# Reading an antibody interface on a small heavy-metal transport domain

## The surface under the antibody

The binder is an antibody Fv, and it covers one face of a heavy metal transport/detoxification protein from Propionibacteriaceae. That face is made of two neighbouring helices and the loops at their ends. It is studded with acidic side chains, with small patches of alanine, leucine and proline between them. All structures and binding effects below come from a structure prediction model; they are presumably reasonable guesses, and none was measured.

Target sequence: MKSKYVVTGMTCGHCVNHVTEEVSALPGVRKVKVKLDDGSMAITSAEPIDFDAIKAAVTEAGEDYQVQPA

Starting binder, heavy then light chain: VH: EVQLQESGTELVKPGASVKISCKASGYIFRNLRLHWVKQRPEQGLEWIGYIFAFYGQAKYNEKFKVKATLTADQSSSTAYMQLNSLTSEDSAVYFCKRRRRGDSPYDYWGQGTTLTVSS VL: DIELTQSPSSLSASLGGKVTITCKASQDINDNLGWYQHKPGKGPRLLIHYASSLVPGIPSRFRGSGSGRDYSFSISNLEGGDIATYYCLQQSLLQTFGGGTKLEIK

Co-folded model of the target and the binder:
């Protein structure tokens, strides 16, 4: 399944890489695509990923980052 | 403010096990991975692994996969490292650390736990 | 896993001089490299993050550079307080330290 989110607060060239790394490491995640220009994030997984876990991963990538379902 | 408080110095015999603790405060403990580092004067710094308390998920440096077991207790905001089958090679200072987040320049380290394994 | 080869393993230099330490990664690490100072009895202190960005409060005589697999760290105008062991660290989720460089000042 493919789930969509918006990540805000990414202001640097490394931000996409940090978010991608942290979210990809969550159990059950198969693929992550993050775009800097609009903050869109798409997650491919067999089962829904707990949104609190997604928030934790995005927060690990940057303390000022926030994530919402799209 | 972020603080990591480790358990005190341990003196143990070869073959025993020990459990070192790291109590975290100043951030949401389950949301961030906590890392462990081994420091020996002649061998330098080695990354042991991390614990992600959200899932109880641990990841290890291959060298430590049998030696160490990483766990966490969310209710007390405390991470634990158990070291098994102790030898003199395990004598070291062990740090817990929270790595820096994103573009932040700050990481945070515990004060270190000195483990001495002697017969 | 990613390996870091840090060179040299030890250095001896004079007060006011300059030293350079290198760190070579086994693969491209996209500038995700930090430089740490470690003194006996203290925890490691981060000096440089993202290969070249100075941590606030660290003197500008500490400098990092490089990209891809090849990174350098230098200390200019050496002071007695710079006697320490220095480490590079790649900071993905699965972290790797370099072997360290012990600096002595004569």
């Amino acid at each position: 399944m493919k789930s969509k989110y918006v990540v805000t607060g990414m202001t640097c060239g490394h931000c996409v890489n940090h978010v991608t790394e942290e979210v990809s490491a969550l159990p059950g995640v198969r693929k992550v695509k993050v775009k800097l220009d609009d903050g869109s994030m798409a997650i491919t997984s067999a089962e829904p990923i707990d949104f609190d876990a997604i928030k934790a991963a995005v927060t690990e990538a940057g303390e000022d980052y926030q994530v919402q379902p799209a | 403010e972020v603080q990591l408080q480790e358990s005190g110095t341990e003196l143990v015999k070869p073959g025993a096990s020990v459990k070192i603790s790291c109590k975290a405060s100043g951030y949401i403990f389950r949301n961030l991975r906590l890392h462990w580092v081994k420091q020996r004067p002649e061998q330098g710094l080695e990354w042991i692994g991390y614990i992600f308390a959200f899932y109880g998920q641990a990841k290890y440096n291959e060298k430590f996969k049998v030696k160490a077991t990483l766990t966490a207790d969310q209710s007390s905001s405390t991470a634990y490292m158990q070291l098994n089958s102790l030898t003199s090679e395990d004598s070291a200072v062990y740090f817990c650390k929270r790595r820096r987040r994103g573009d932040s320049p700050y990481d945070y380290w515990g004060q270190g736990t000195t483990l001495t394994v002697s017969s | 896993d990613i390996e870091l080869t840090q060179s040299p393993s030890s250095l001896s230099a004079s007060l006011g001089g300059k030293v350079t330490i290198t760190c070579k990664a086994s693969q491209d690490i996209n500038d995700n490299l930090g430089w740490y100072q470690h003194k006996p009895g203290k925890g490691p202190r981060l000096l440089i993050h993202y290969a070249s960005s100075l941590v606030p409060g660290i003197p500008s005589r500490f400098r990092g550079s490089g990209s891809g697999r090849d990174y350098s760290f230098s200390i200019s105008n050496l002071e007695g307080g710079d006697i320490a062991t220095y480490y590079c660290l790649q900071q993905s989720l699965l972290q790797t330290f370099g072997g360290g460089t012990k600096l002595e000042i004569k």

Numbering runs sequentially along each chain, so it will not match the usual antibody schemes. Binder residues carry the prefix H: or L:, and residues without a prefix belong to the target.

The first helix presents H14, N17, H18, E21 and E22, and the second presents D52, A53, A56, T59 and E60. L26 and P27 lie in a loop after the first helix, and G62 and E63 in a loop after the second. In the starting model, arginines of the heavy chain face the glutamates, H:F52, H:F54 and H:Y55 cover the alanine and proline patches, and the light chain sits over the first helix.

## The P27 edge and the E21 side

One candidate combined H:Y55M/H:D103S. H:Y55, in CDR-H2, packed against P27 and A53. H:D103, in CDR-H3, lay near C12, H14, C15, H18 and Y65 without a firm contact.

The pair was predicted to bind worse than the starting design, which remained the incumbent. The model gave no reliable placement for either new side chain. Losing an aromatic ring at H:55 may have mattered, but the two changes cannot be separated here.

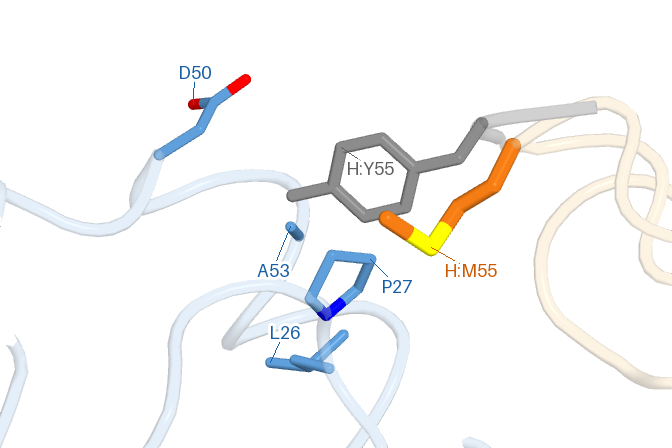
Close-up of H:Y55M with target residues L26, P27, D50 and A53; the old side chain is gray, the new one orange and the target blue. Throughout, dashed lines are the polar contacts of just the one model drawn; the discussion ignores those that don't recur across predictions.

On the light chain, the change was L:L93Q. L:L93, in CDR-L3, packed on E21 and also hydrogen-bonded to it through its own backbone.

The prediction was much worse binding, and the incumbent stood. With no dependable pose, the cause can only be inferred: glutamine swaps a greasy side chain for a polar one, which may suit this spot poorly.

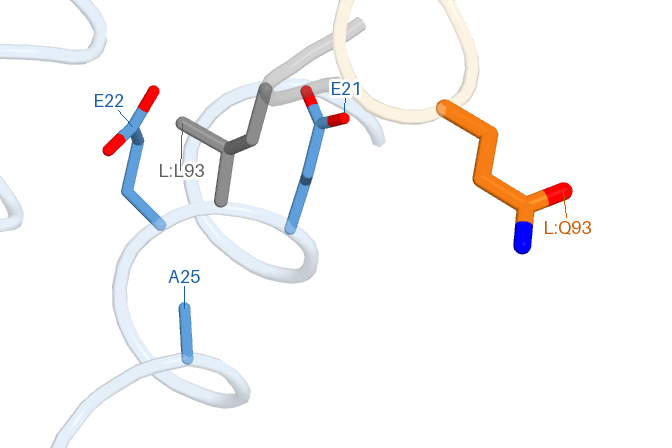
Close-up of L:L93Q, laid onto the earlier design's pose, with target residues E21, E22 and A25.

## The arginine-rich H3 loop

H:R100P changed a residue in the middle of CDR-H3, within a run of arginines. H:R100 made no steady contact with the target.

This candidate was predicted to bind better, and H:R100P was carried forward. P100 did not touch the target either. Nearby, H:D103 now hydrogen-bonded to H14 and H18 and packed on H14, while H:R101 lost its salt bridge with E63. The benefit must be indirect; relieving some of the crowding of positive charge in the loop is one possibility.

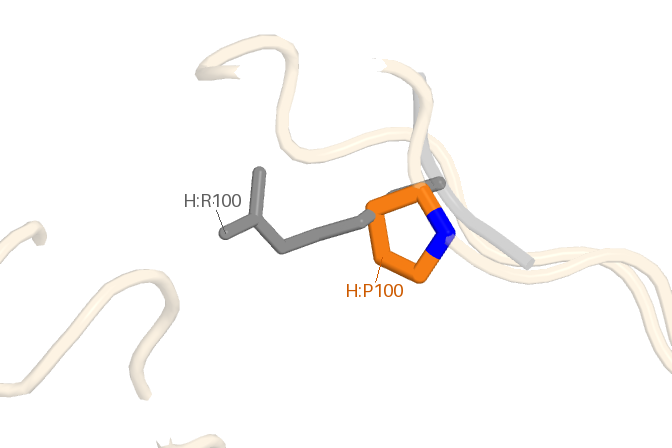
Close-up of H:R100P, with no target residue close enough to be drawn.

## H2 over the second helix

Four changes came together in H:N31R/H:F54Y/L:N30D/L:S92G. In the incumbent, H:N31 packed on A56, and H:F54 on D50, D52 and A53. On the light chain, L:N30 lay near H14 and N17, and L:S92 near E21, both only loosely.

The combination was predicted to bind worse and was dropped. It did form new bonds: H:Y54 hydrogen-bonded to D50, and L:D30 to H14 and N17. H:R31 still packed on A56 but came close to K55, and L:G92 stayed as loosely placed as the serine. Elsewhere, H:R33 lost its salt bridge with E60, and H:D103 its contacts with H14. Repulsion between H:R31 and K55 is a plausible cost, though no single change can be blamed.

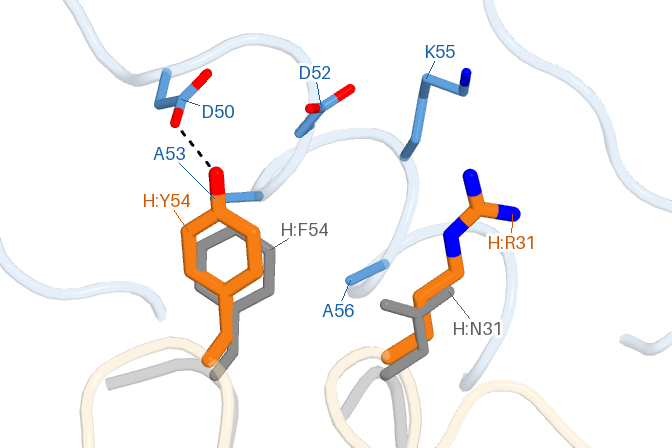
Close-up of H:F54Y and H:N31R with target residues D50, D52, A53, K55 and A56.

H:F52M/H:F54I then replaced two aromatic residues of CDR-H2. H:F52 packed on L26, while H:F54 covered D50, D52 and A53.

Better binding was predicted, so both changes joined the incumbent. H:M52 moved its contact to A56, and H:I54 kept only A53. Around them, H:R98 gained a salt bridge with E60, H:R33 packed on E22, and the side chain of H:Q57 hydrogen-bonded to the backbone of A25. Against that, H:R33 lost its salt bridge with E60, H:L32 its packing there, and H:D103 its bond to H14. With gains and losses this mixed, the contacts do not clearly explain the result.

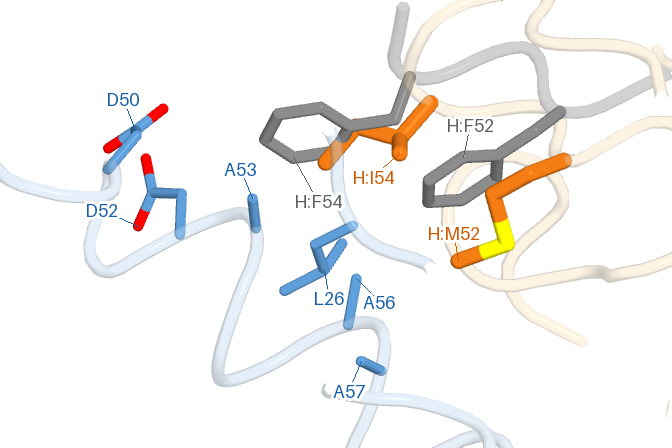
Close-up of H:F54I and H:F52M with target residues L26, D50, D52, A53, A56 and A57.

## The acidic patch around E22, E60 and E63

The candidate H:Y27L/H:L32D/H:R101G/L:S92E reached across both chains. H:Y27 hydrogen-bonded to E60, and H:L32 sat loosely beside it. The side chain of H:R101 hydrogen-bonded to the backbone of T59 and E60 and packed on G62 and E63. L:S92 was near E21.

Predicted binding fell sharply, and the incumbent was kept. No trustworthy pose emerged. Overall charge offers a likely reason: the set removed an arginine and added two acids on a surface already rich in acid. The share of each change is unknown.

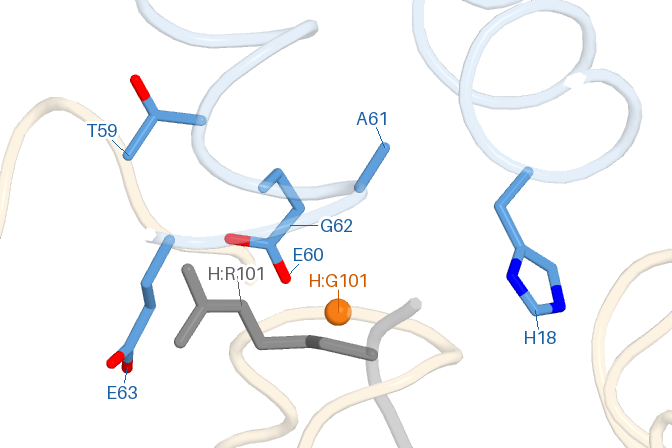
Close-up of H:R101G with target residues H18, T59, E60, A61, G62 and E63.

Another set of four was H:R33N/H:R101K/H:G102N/L:L93T. H:R33 made a salt bridge with E22, packed on E22 and E60, and hydrogen-bonded to E60 through its backbone. H:R101 held the contacts just described. The backbone of H:G102 hydrogen-bonded to H18 and to the backbone of A61, and L:L93 was still on E21.

This too was predicted to bind much worse, and nothing was carried forward. The new side chains could not be placed reliably. Removing the charge of H:R33 opposite E22 probably hurt, but three other contact residues changed with it.

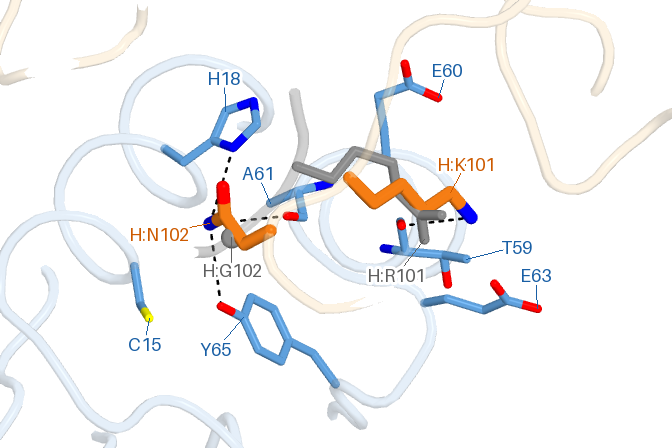
Close-up of H:R101K and H:G102N with target residues C15, H18, T59, E60, A61, E63 and Y65.

## From A53 back to P27

H:I54F was tried alone, with H:M52 still beside it. H:I54 packed only on A53.

The candidate was predicted to bind better, and phenylalanine returned to H:54 in the incumbent. It packed on D52, A53 and A56. A larger aromatic side chain probably covers more of this shallow patch.

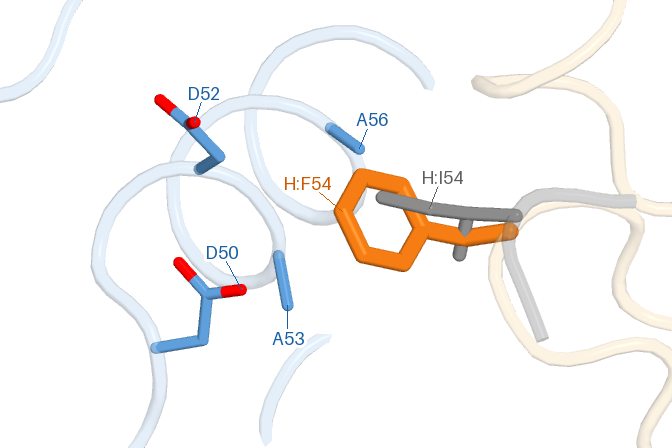
Close-up of H:I54F with target residues D50, D52, A53 and A56.

H:Y55M came up again, this time without a partner. As before, H:Y55 packed on P27 and A53.

Worse binding was predicted, and tyrosine stayed. H:M55 kept P27 but lost A53. Since this was a single change, the loss belongs to H:55, and the missing aromatic ring is a reasonable explanation.

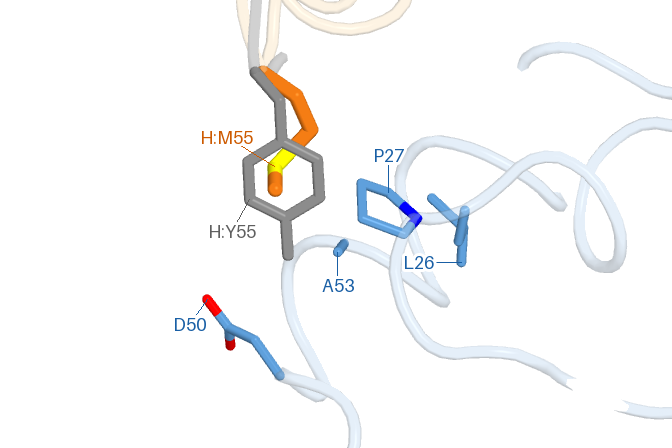
Close-up of H:Y55M with target residues L26, P27, D50 and A53.

The next candidate was H:Y55F/H:R99Y/H:R101H/L:N30T. Besides H:Y55 on its usual patch, it altered H:R99, which formed salt bridges with E21 and E22. It also altered H:R101, which bonded to the backbone of T59 and E60 and packed on A61, G62 and E63, and L:N30, loosely near H14 and N17.

It was predicted to bind much worse, leaving the incumbent untouched. Again the model offered no reliable pose. Tyrosine cannot replace the positive charge of H:R99 facing two glutamates, which is a likely part of the cost, though the four effects remain entangled.

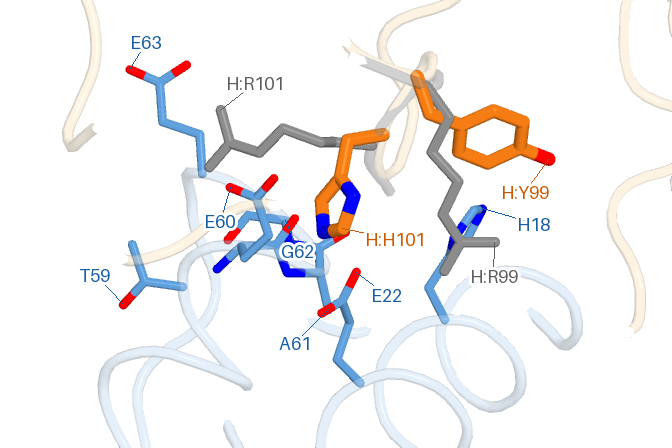
Close-up of H:R101H and H:R99Y, laid onto the earlier design's pose, with target residues H18, E22, T59, E60, A61, G62 and E63.

## H1 beside A56 and E60

H:N31S exchanged one small polar residue of CDR-H1 for another. H:N31 packed on A56.

Predicted binding was about the same, and the incumbent kept its asparagine. H:S31 touched T59 as well as A56, while H:R33 lost its packing on E22. The similar size and polarity of the two residues fit the small effect.

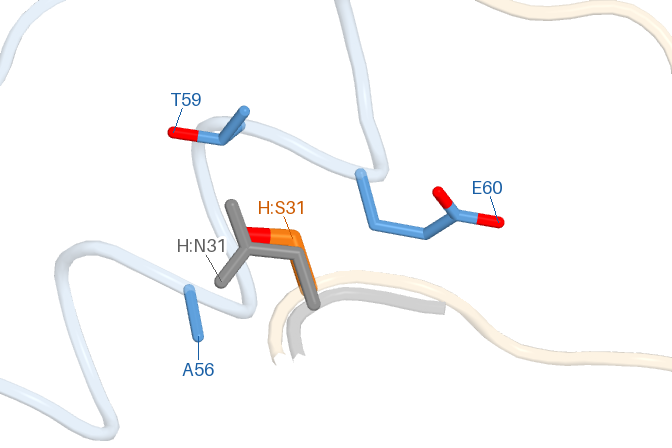
Close-up of H:N31S with target residues A56, T59 and E60.

H:L32F enlarged the neighbouring side chain. H:L32 sat near E60 with little real contact.

The candidate was predicted to bind much worse and was set aside. Yet H:F32 packed on T59, E60 and E63, L:Y50 packed on H18, and the backbone of L:L93 bonded to E21. The losses were H:Y27's hydrogen bond to E60, H:R33's packing on E22 and H:Q57's packing on P27. The bulkier ring may have disturbed its neighbours, a reminder that more contacts need not mean better predicted binding.

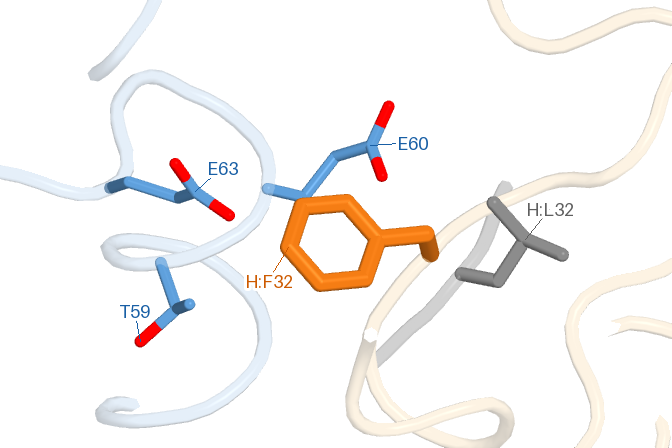
Close-up of H:L32F with target residues T59, E60 and E63.

H:I28T/H:N31S/H:M52F/H:Q57E spanned CDR-H1 and CDR-H2. H:I28 and H:M52 had no steady contact in the incumbent, H:N31 packed on A56, and H:Q57 packed on P27.

Better binding was predicted, and all four changes were carried forward. H:F52 now packed on L26, A56 and A57, and H:S31 on A56 and T59. H:T28 still touched nothing, and H:E57 was only loosely near A25 and P27. The added aromatic contact at H:52 is a likely contributor, but the set was never split to test it.

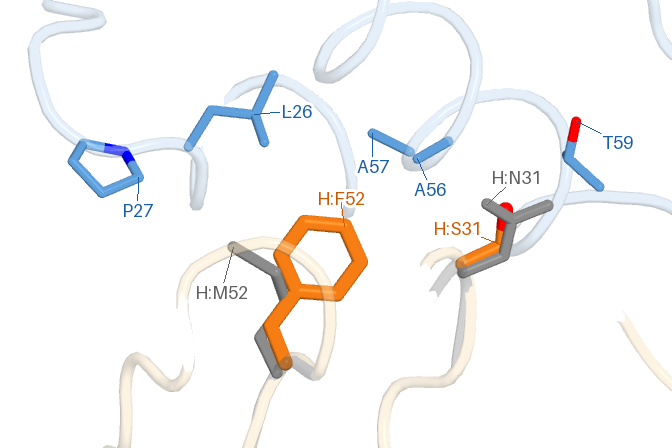
Close-up of H:N31S and H:M52F with target residues L26, P27, A56, A57 and T59.

## The light chain over the first helix

L:L93Y returned to CDR-L3. L:L93 now packed on both E21 and E22.

Much worse binding was predicted, and leucine was retained. L:Y93 packed on A25 instead. L:N32 gained a hydrogen bond to E21 and L:Y50 packed on N17, but H:Y27 lost its packing on T59 and its side-chain bonds to the backbone of T59 and E60. Tyrosine is probably too large for the space leucine filled.

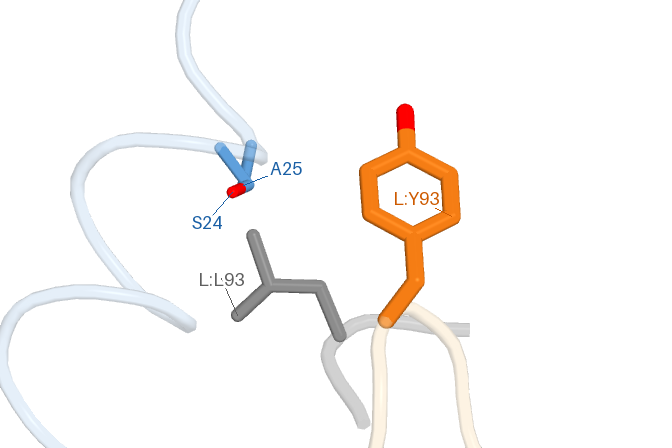
Close-up of L:L93Y, with the old binder laid onto the new pose and target residues S24 and A25.

L:N32H altered a CDR-L1 residue that was loosely near E21.

The prediction was about even with the incumbent, which stayed as it was. L:H32 lay near N17, H18 and E21 without a firm contact with any of them, consistent with so small an effect.

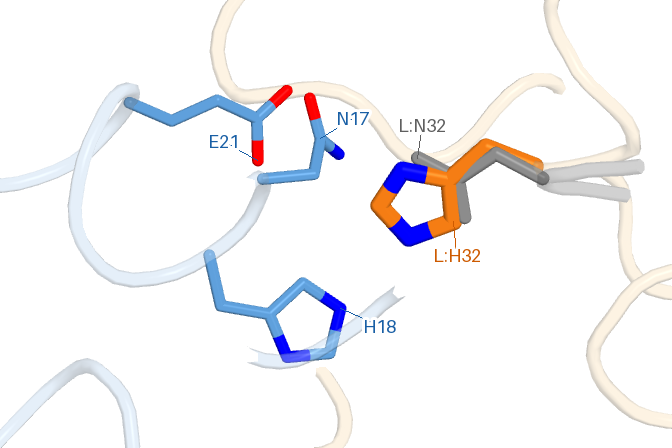
Close-up of L:N32H with target residues N17, H18 and E21.

L:N30D, also in CDR-L1, was tested by itself. L:N30 was loosely near H14 and N17.

Predicted binding was again about the same, and the change was not adopted. L:D30 formed a hydrogen bond to N17, but one polar contact here seems to add little.

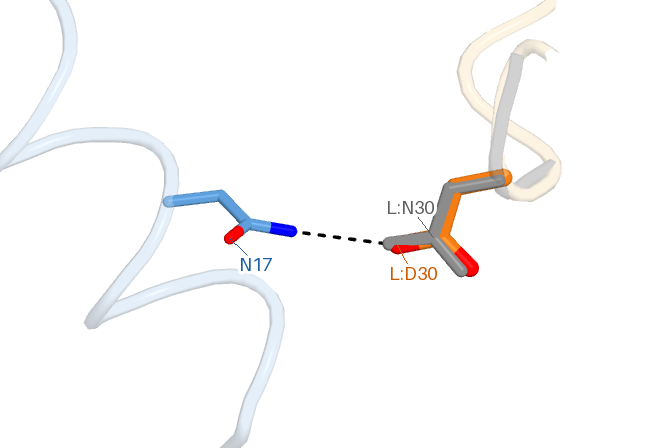
Close-up of L:N30D with target residue N17.

## The assembled interface

The best design overall was therefore the incumbent that took in H:I28T/H:N31S/H:M52F/H:Q57E. It was predicted to bind far better than the starting design, with a confidently modelled interface. It differs from the start by H:I28T, H:N31S, H:Q57E and H:R100P; H:52 and H:54 both ended as the phenylalanines they began as.

Best design, heavy then light chain: VH: EVQLQESGTELVKPGASVKISCKASGYTFRSLRLHWVKQRPEQGLEWIGYIFAFYGEAKYNEKFKVKATLTADQSSSTAYMQLNSLTSEDSAVYFCKRRPRGDSPYDYWGQGTTLTVSS VL: DIELTQSPSSLSASLGGKVTITCKASQDINDNLGWYQHKPGKGPRLLIHYASSLVPGIPSRFRGSGSGRDYSFSISNLEGGDIATYYCLQQSLLQTFGGGTKLEIK

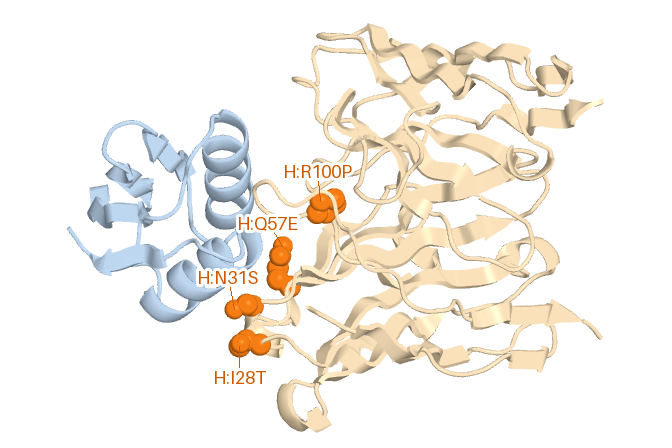
The whole final complex, with the target pale blue, the binder pale orange and the side chains that differ from the start shown as orange spheres.

## What this target wants from a binder

The predictions favor positive charge facing the glutamates. In the final model H:R33 and H:R99 pair with E22, H:R99 also with E21, and H:R98 with E60, while H:R101 reaches the backbone of T59. Every candidate that replaced H:R33, H:R99 or H:R101 was predicted to be much worse, but always alongside other changes, so their individual weights are unknown. Not every arginine helps: H:R100, which touched nothing, was better as proline.

Aromatic side chains are favored over the alanine and proline patches. Phenylalanine beat isoleucine at H:54 in a direct comparison, and tyrosine beat methionine at H:55. H:52 is less settled: methionine arrived in one improving set and phenylalanine in another.

Size matters where space is tight. Leucine is favored at L:93, where glutamine and tyrosine each failed alone, and at H:32, where phenylalanine did. A small polar residue is enough at H:31; arginine there came near K55 in a weaker combination. L:30 and L:32 tolerated the single changes tried and seem to offer little leverage.

The things to avoid, then, are giving up arginines that face acids, adding acids beside E21 or E60, and forcing bulk into H:32 or L:93. The evidence on added acids comes only from a combined set, so that warning is the most tentative.